# Nanobody variants against an IMPACT family protein

The target is an IMPACT family protein from Lancefieldella parvula.

Target sequence: MPDTSYKTIKLDFVAEGLFEDRKSRFIAQLCHVEAETEAQEFLARVKAKHYNARHNVPAWILEDGTERASDDGEPSRTAGMPVLEVLRGAGLKNVCCVVTRYFGGTLLGPGGLVRAYTTAAQEALATAEEASAVQEMLQVVRVELSAPYNLYEQIQRLVSDVGGKIV

Starting nanobody, numbered sequentially along the chain: EVQLVESGGGVVQPGGSLRLSCAASGSAFSIYRLAWYRQAPGKQRELVALIEIFGNTYSADSVKGRFTISRVNAKDTVYLQMNSLRPEDTALYYCYMKTYISTRRVDYWGQGTLVTVSS

In silico complex, binder last:
């Protein structure tokens, strides 16, 4: 059966997550987006506000299956892909996560970077969960049927049992 | 060890206002989330509002437009301005802080301050 649901973040909510190690700070911002232009606009706002940060690492997943990630100057696949994998693993679509890094003077190595970006993104998701800001979205179909009147209650129960709505 | 001390609770008439405050005491750490939760009799504890390190805020739908969270980073103090109070807002209000100690996430809870909204 095709997948009929996905999770997203409430409109007008930006969930933050922090990972800090030896004075390096990785701060994730996770929000709802519905198109690549919205994700790019969010990334641009983060970059403008945090222009003095060493990196602003984006990842996003759209409902249409579009996925994007960038390392923004970090070593290849140490930043953007870890963030994207958090979004995938949570079943999120129509979301963008940007992780801002303030360099603390201590190099973390590739494994340390992967863990830091992953943890920051996971913390942002945890914030959204604690705030009840993770929404489940359902793909629905409209069904029209004709039935004898004596079956109406059975149809109502069946519709309710599968999570449908009679209009 | 961090301790959270709430204040500002009390009895107020419907339509009134209160301002809760929560001060952290103890060793300072990188504080990244401050929040207010509440628990009414017979109900589960619920998030009321939160404020994050970049200043992003969220308020529960039940209080949106009426309650405003803010923080003063220099004092490690968070405030909850509660306006247009209703009897449904009667609850024990808890301050909550999330921080990092090295690589480990740590949560702190206050003892709670009672808000009663009644005629």

All structures, and all verdicts on whether an edit helps binding, are computed rather than measured.

## R33L + E52N

Binder Arg33 hydrogen-bonds to target Thr127 and forms a salt bridge with target Glu130. Binder Glu52 lies against target Ala15 and Glu16, bonding to the latter's backbone. Which is predicted to bind more tightly, this variant or the starting design?

Result: The starting design, by far. The variant cannot be placed reliably. Lost polar contacts may be responsible, but the edits cannot be separated. The start remains the incumbent, the best design so far.

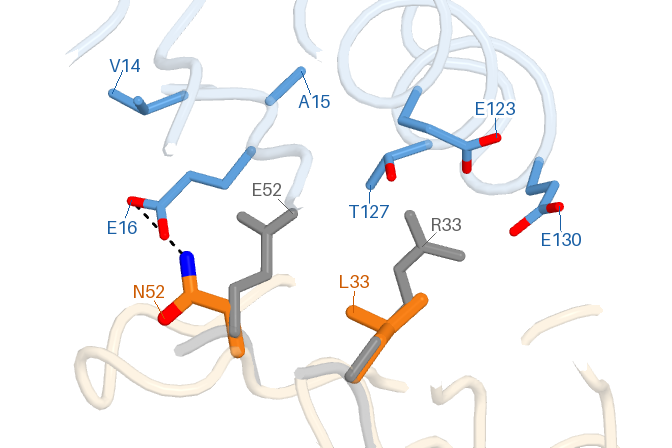
R33L + E52N near target Glu16, Thr127 and Glu130, with old side chains gray, new ones orange and target residues blue. The close-ups each come from a single predicted structure, whose polar contacts are dashed; the text goes by what most predictions agree on, which may be fewer bonds.

## Y58F

In CDR2, binder Tyr58 rests on target Phe13 and Ala131 and hydrogen-bonds to the latter's backbone. Would you expect Y58F to loosen the hold?

Result: No, the predicted hold tightens. Phe58 keeps both packing contacts without the hydroxyl, suggesting that this patch favors nonpolar contact. Y58F is carried forward.

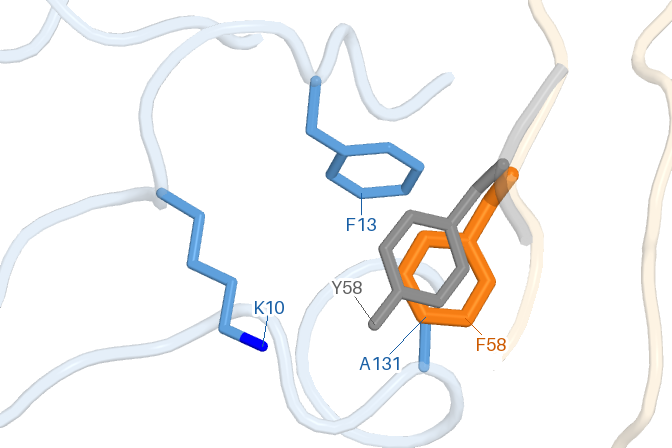
Y58F beside target Phe13 and Ala131.

## E52T

Binder Glu52 bonds to the backbone of target Glu16, despite their neighboring negative charges. What affinity change is expected for E52T?

Result: A large predicted decrease, with no dependable pose. Glutamate's reach and backbone bond probably outweigh the repulsion. Glu52 stays.

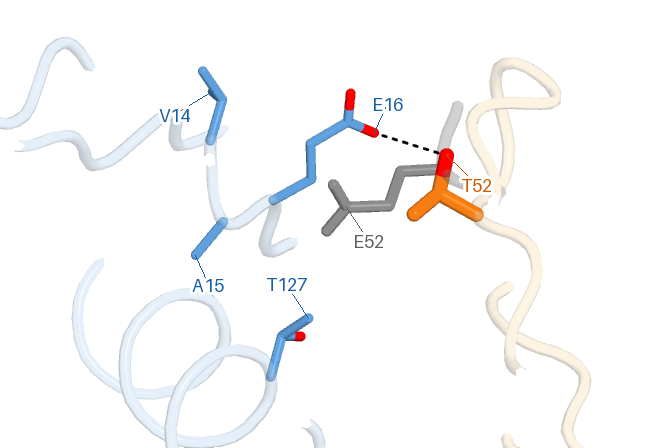
E52T near target Ala15, Glu16 and Thr127.

## Y100S

In CDR3, binder Tyr100 covers target Leu18, Phe19 and Glu20 and bonds to the first one's backbone. Does Y100S leave predicted binding better or worse?

Result: Much worse, and the variant's position is uncertain. In this design, serine may be too small to replace the ring's packing. Tyr100 stays.

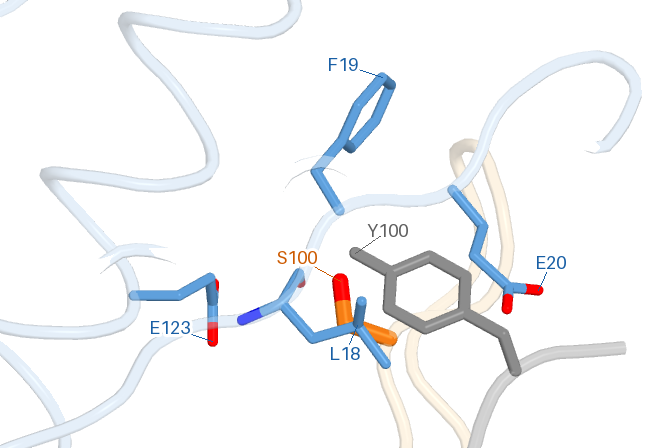
Y100S laid onto the incumbent's pose, near target Leu18, Phe19 and Glu20.

## S30N + G55D + S102N + T103G

Binder Ser30 hydrogen-bonds to target Glu20, which binder Ser102 grazes. Binder Gly55 brushes target Glu16, and binder Thr103 rests on target Asp21. Do these edits make the modelled association less stable?

Result: No, it is predicted to be more stable. Asn30 and Asp55 make only glancing contact, and Asn102 and Gly103 none that persists, so contacts do not explain the gain. All four edits are kept.

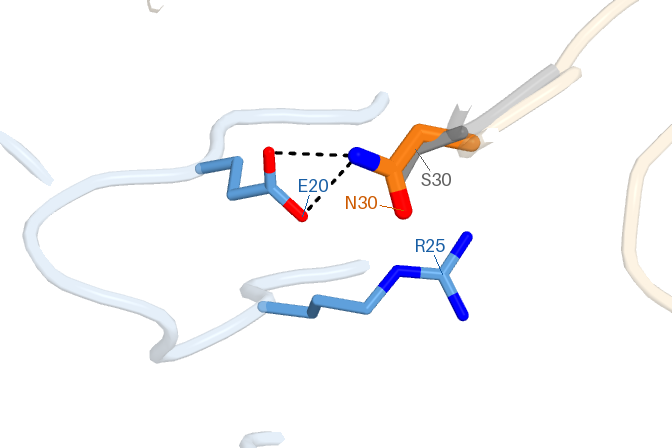
S30N near target Glu20 and Arg25.

## F54Y + Y100P

Binder Phe54 nestles among target Glu16, Ile27, Gln29 and His50, while binder Tyr100 spans target Leu18 to Glu20. Does this pair make the binder stick better?

Result: No, predicted binding is far worse, and no convincing complex emerges. The added hydroxyl might crowd its site, or proline might distort CDR3. The incumbent stands.

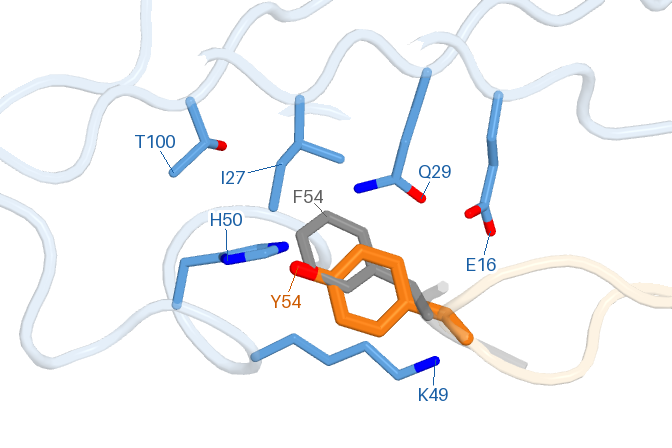
F54Y among target Glu16, Ile27, Gln29 and His50.

## R33L + E52T + F54L + Y100S

Binder Arg33 engages target Thr127 and Glu130, binder Glu52 and Phe54 meet target Glu16, and binder Tyr100 covers target Leu18 to Glu20. Is the variant or the incumbent expected to bind more tightly?

Result: The incumbent, by a wide predicted margin. All four replacements touch the target, but the salt bridge disappears, Leu54 misses target Ile27 and His50, and binder Asn56 loses its bond to target Gln29. Shrinking so many side chains probably loosens the fit. None is kept.

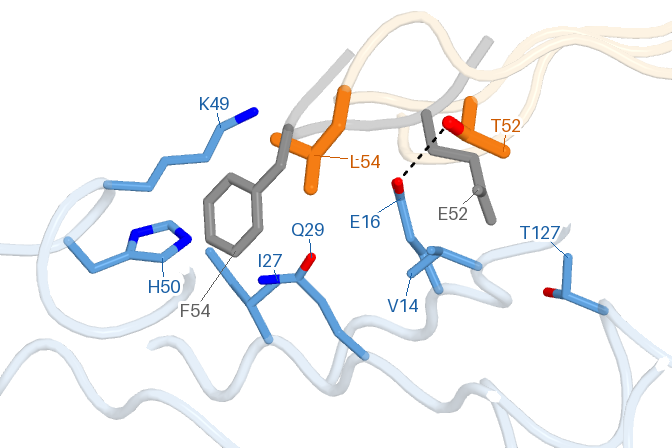
E52T and F54L near target Glu16, Ile27, Gln29 and His50.

## I53F + F54R

Binder Ile53 and Phe54 both bond through their backbones to target Glu16 and lean on target Ile27. Would you expect these edits to weaken the grip?

Result: Yes, the predicted grip weakens sharply, leaving no trustworthy pose. A bulky ring beside a long, charged arginine may not fit against these target strands. The incumbent stays.

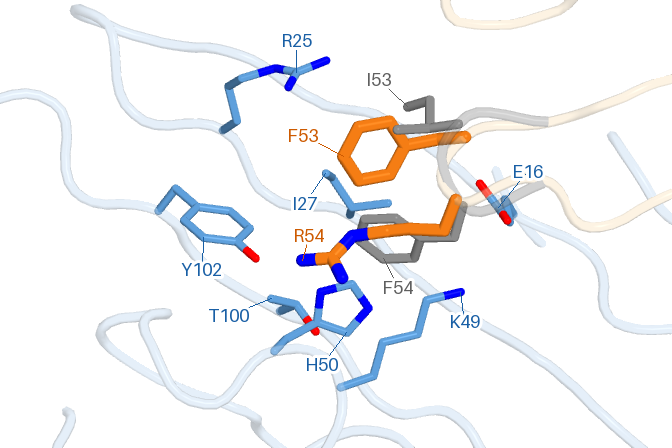
I53F + F54R laid onto the incumbent's pose, near target Glu16, Ile27 and His50.

## F54L + F58T

Binder Phe54 sits by target Ile27 and His50, and binder Phe58 by target Phe13 and Ala131. How is affinity expected to change?

Result: Predicted affinity falls steeply, and the binding geometry is unresolved. Polar, branched threonine may suit its nonpolar patch poorly, though it is not tested alone. Neither edit is kept.

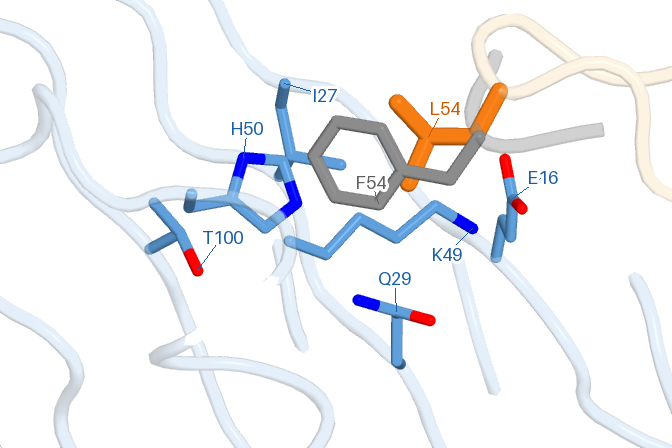
F54L near target Glu16, Ile27 and His50.

## N30L + F54L

In CDR1, binder Asn30 only skims target Glu20, while binder Phe54 contacts target Glu16, Ile27, Gln29 and His50. Is predicted binding better or worse with two leucines?

Result: Neither; it looks about equal. Leu54 preserves the ring's contacts and Leu30 reaches target Leu18 and Arg25, although binder Ile53 leaves target Ile27. Position 54 apparently need not be aromatic here. The incumbent is retained.

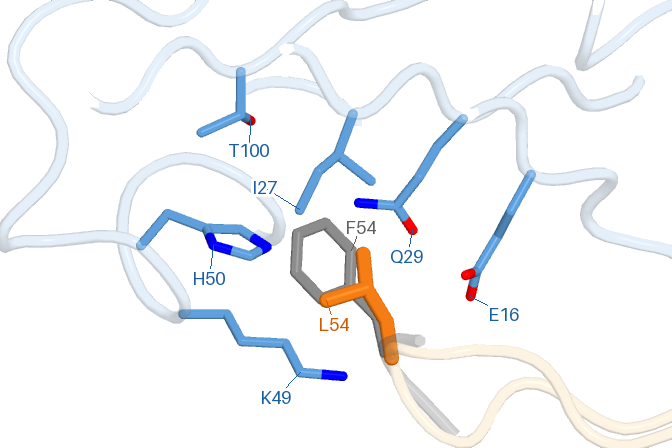
F54L among target Glu16, Ile27, Gln29 and His50.

## R33L + T57I

Binder Arg33 bonds to target Thr127 and Glu130, and binder Thr57 grazes target Phe13. Does this pair destabilize the modelled complex?

Result: No, predicted stability rises. Leu33 merely brushes target Thr127, and Ile57 target Asp12, leaving the gain unexplained. The salt bridge seems dispensable, which points to E52N in the first variant's loss. Both edits join the incumbent.

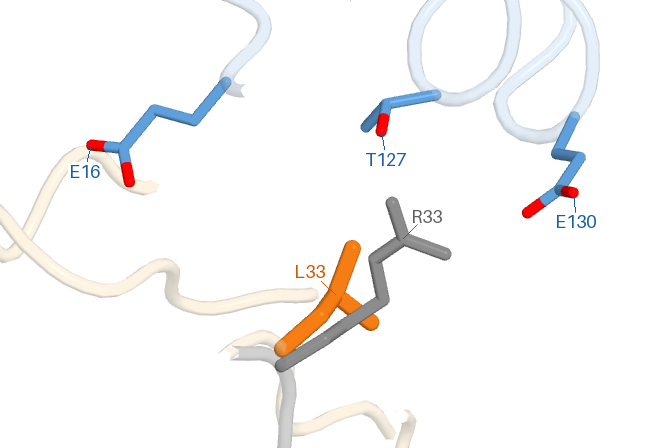
R33L near target Thr127 and Glu130.

## E52R + F54N

Binder Glu52 and Phe54 both press against target Glu16 and bond to it. Do these edits help the binder stick?

Result: No, predicted binding is much poorer, with no credible placement. Arginine could complement the target's charge but cannot accept hydrogen bonds as glutamate does, and asparagine offers less packing surface. Either may matter, and neither is kept.

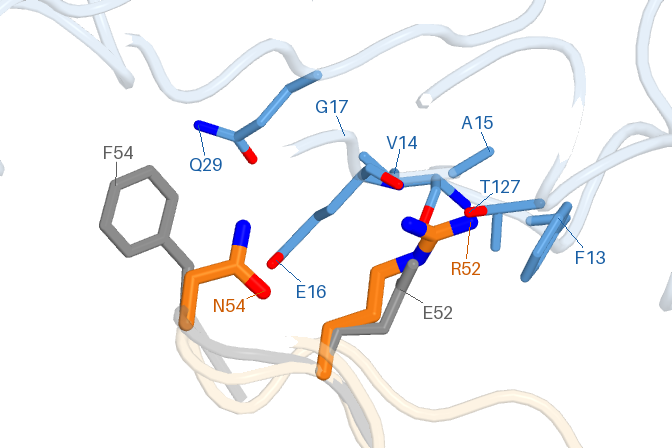
E52R + F54N laid onto the incumbent's pose, near target Ala15, Glu16 and Gln29.

## F54H + F58A

Binder Phe54 packs among target Glu16, Ile27, Gln29 and His50, and binder Phe58 against target Lys10, Phe13 and Ala131. Which has the tighter predicted binding, variant or incumbent?

Result: The variant. His54 adds hydrogen bonds to target Glu16 and His50, Ala58 still touches target Phe13 and Ala131, and binder Asn30 gains a bond to target Arg25. A polar ring plausibly suits these polar neighbors, though credit cannot be divided. Both edits are carried forward.

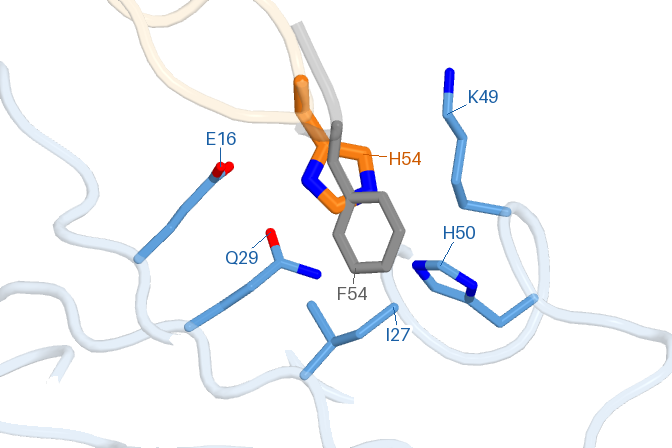
F54H near target Glu16, Gln29, Lys49 and His50.

## Y100S

Binder Tyr100 now spans target Leu18, Phe19, Thr119 and Glu123. Would you expect serine to loosen this incumbent's hold?

Result: Yes, the predicted hold is far looser, and the pose is in doubt. Serine probably cannot bridge the target's strand and helix as the ring does. Tyr100 stays.

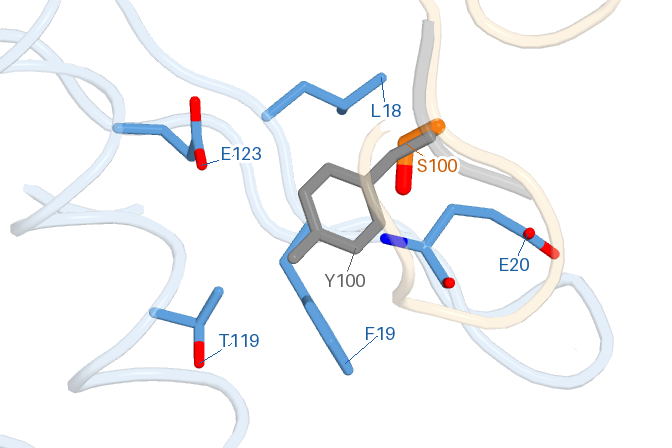
Y100S laid onto the incumbent's pose, near target Leu18, Phe19, Thr119 and Glu123.

## K98R + I101Q

In CDR3, binder Lys98 forms a salt bridge with target Glu123, and binder Ile101 grazes target Glu20. What should happen to affinity?

Result: A large drop is predicted. Arg98 pairs with both target Glu123 and Glu130, while Gln101 makes no lasting contact. Binder Tyr37 loses its bond to target Glu130, and binder Asn30 its bond to target Arg25, so the bulkier arginine may disturb the fit. The incumbent stands.

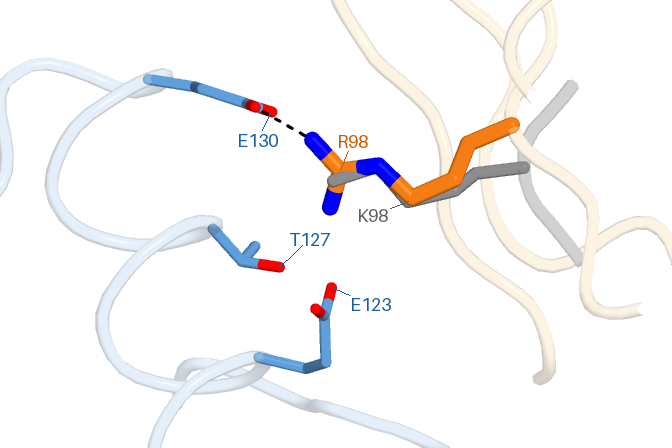
K98R near target Glu123, Thr127 and Glu130.

## H54F + K98R

Binder His54 hydrogen-bonds to target Glu16 and His50, and binder Lys98 pairs with target Glu123. Do these edits leave predicted binding better or worse?

Result: Far worse. Phe54 regains target Ile27 but lacks histidine's side-chain bonds, and Arg98 switches to target Glu130. Two losses sharing K98R cast suspicion on arginine without isolating it. Neither edit is kept.

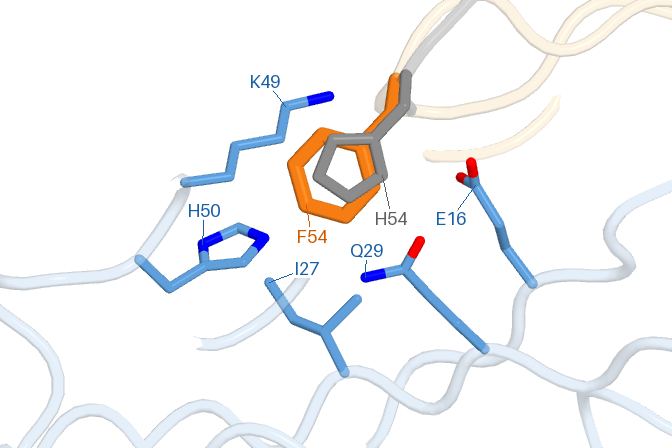
H54F near target Glu16, Ile27 and His50.

## H54F + Y100S

Binder His54 bonds to target Glu16 and His50, while binder Tyr100 links target Leu18 and Phe19 with Thr119 and Glu123. Is the association expected to become less stable?

Result: No, predicted stability is about the same. Phe54 reaches target Ile27, and Ser100 touches target Leu18 and Phe19 and bonds to target Glu20's backbone. Since Y100S alone costs so much, the need for tyrosine seems to depend on the rest of the binder; contacts do not fully explain why. The incumbent remains.

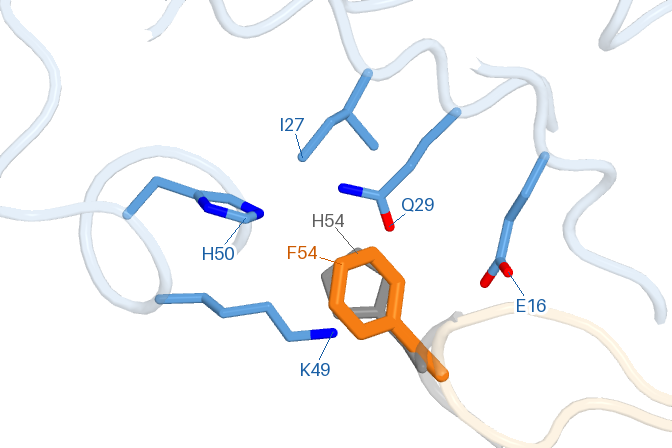
H54F among target Glu16, Ile27, Lys49 and His50.

## What this target wants from a binder

The best design carries S30N, R33L, F54H, G55D, T57I, Y58A, S102N and T103G. It has a confidently modelled interface and is predicted to bind far better than the start.

Final sequence: EVQLVESGGGVVQPGGSLRLSCAASGSAFNIYLLAWYRQAPGKQRELVALIEIHDNIASADSVKGRFTISRVNAKDTVYLQMNSLRPEDTALYYCYMKTYINGRRVDYWGQGTLVTVSS

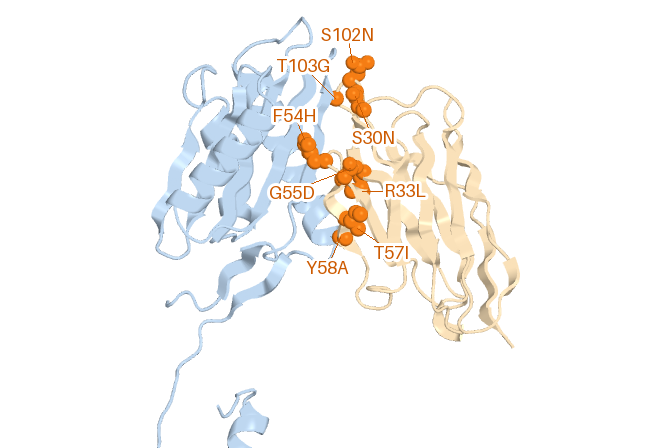
The final complex, with the target pale blue, the binder pale orange and side chains that differ from the start as orange spheres.

The predictions favor a CDR2 anchored on target Glu16 by binder Glu52 and the backbones of positions 53 and 54. Histidine at 54 adds hydrogen bonds, though phenylalanine or leucine can serve in some combinations. Position 58 favors a nonpolar side chain, large or small, against target Phe13 and Ala131. Binder Arg33's salt bridge is optional.

In CDR3, they favor Tyr100 over target Leu18 and Phe19, with binder Lys98 and Arg105 pairing with target Glu123. The backbones of binder Asn102 and Gly103 bond to target Glu20.

The predictions argue against replacing binder Glu52, even to relieve repulsion, or shrinking Tyr100 on its own. Arginine at 98 and tyrosine, arginine or asparagine at 54 also look unfavorable, although each appears only alongside other edits.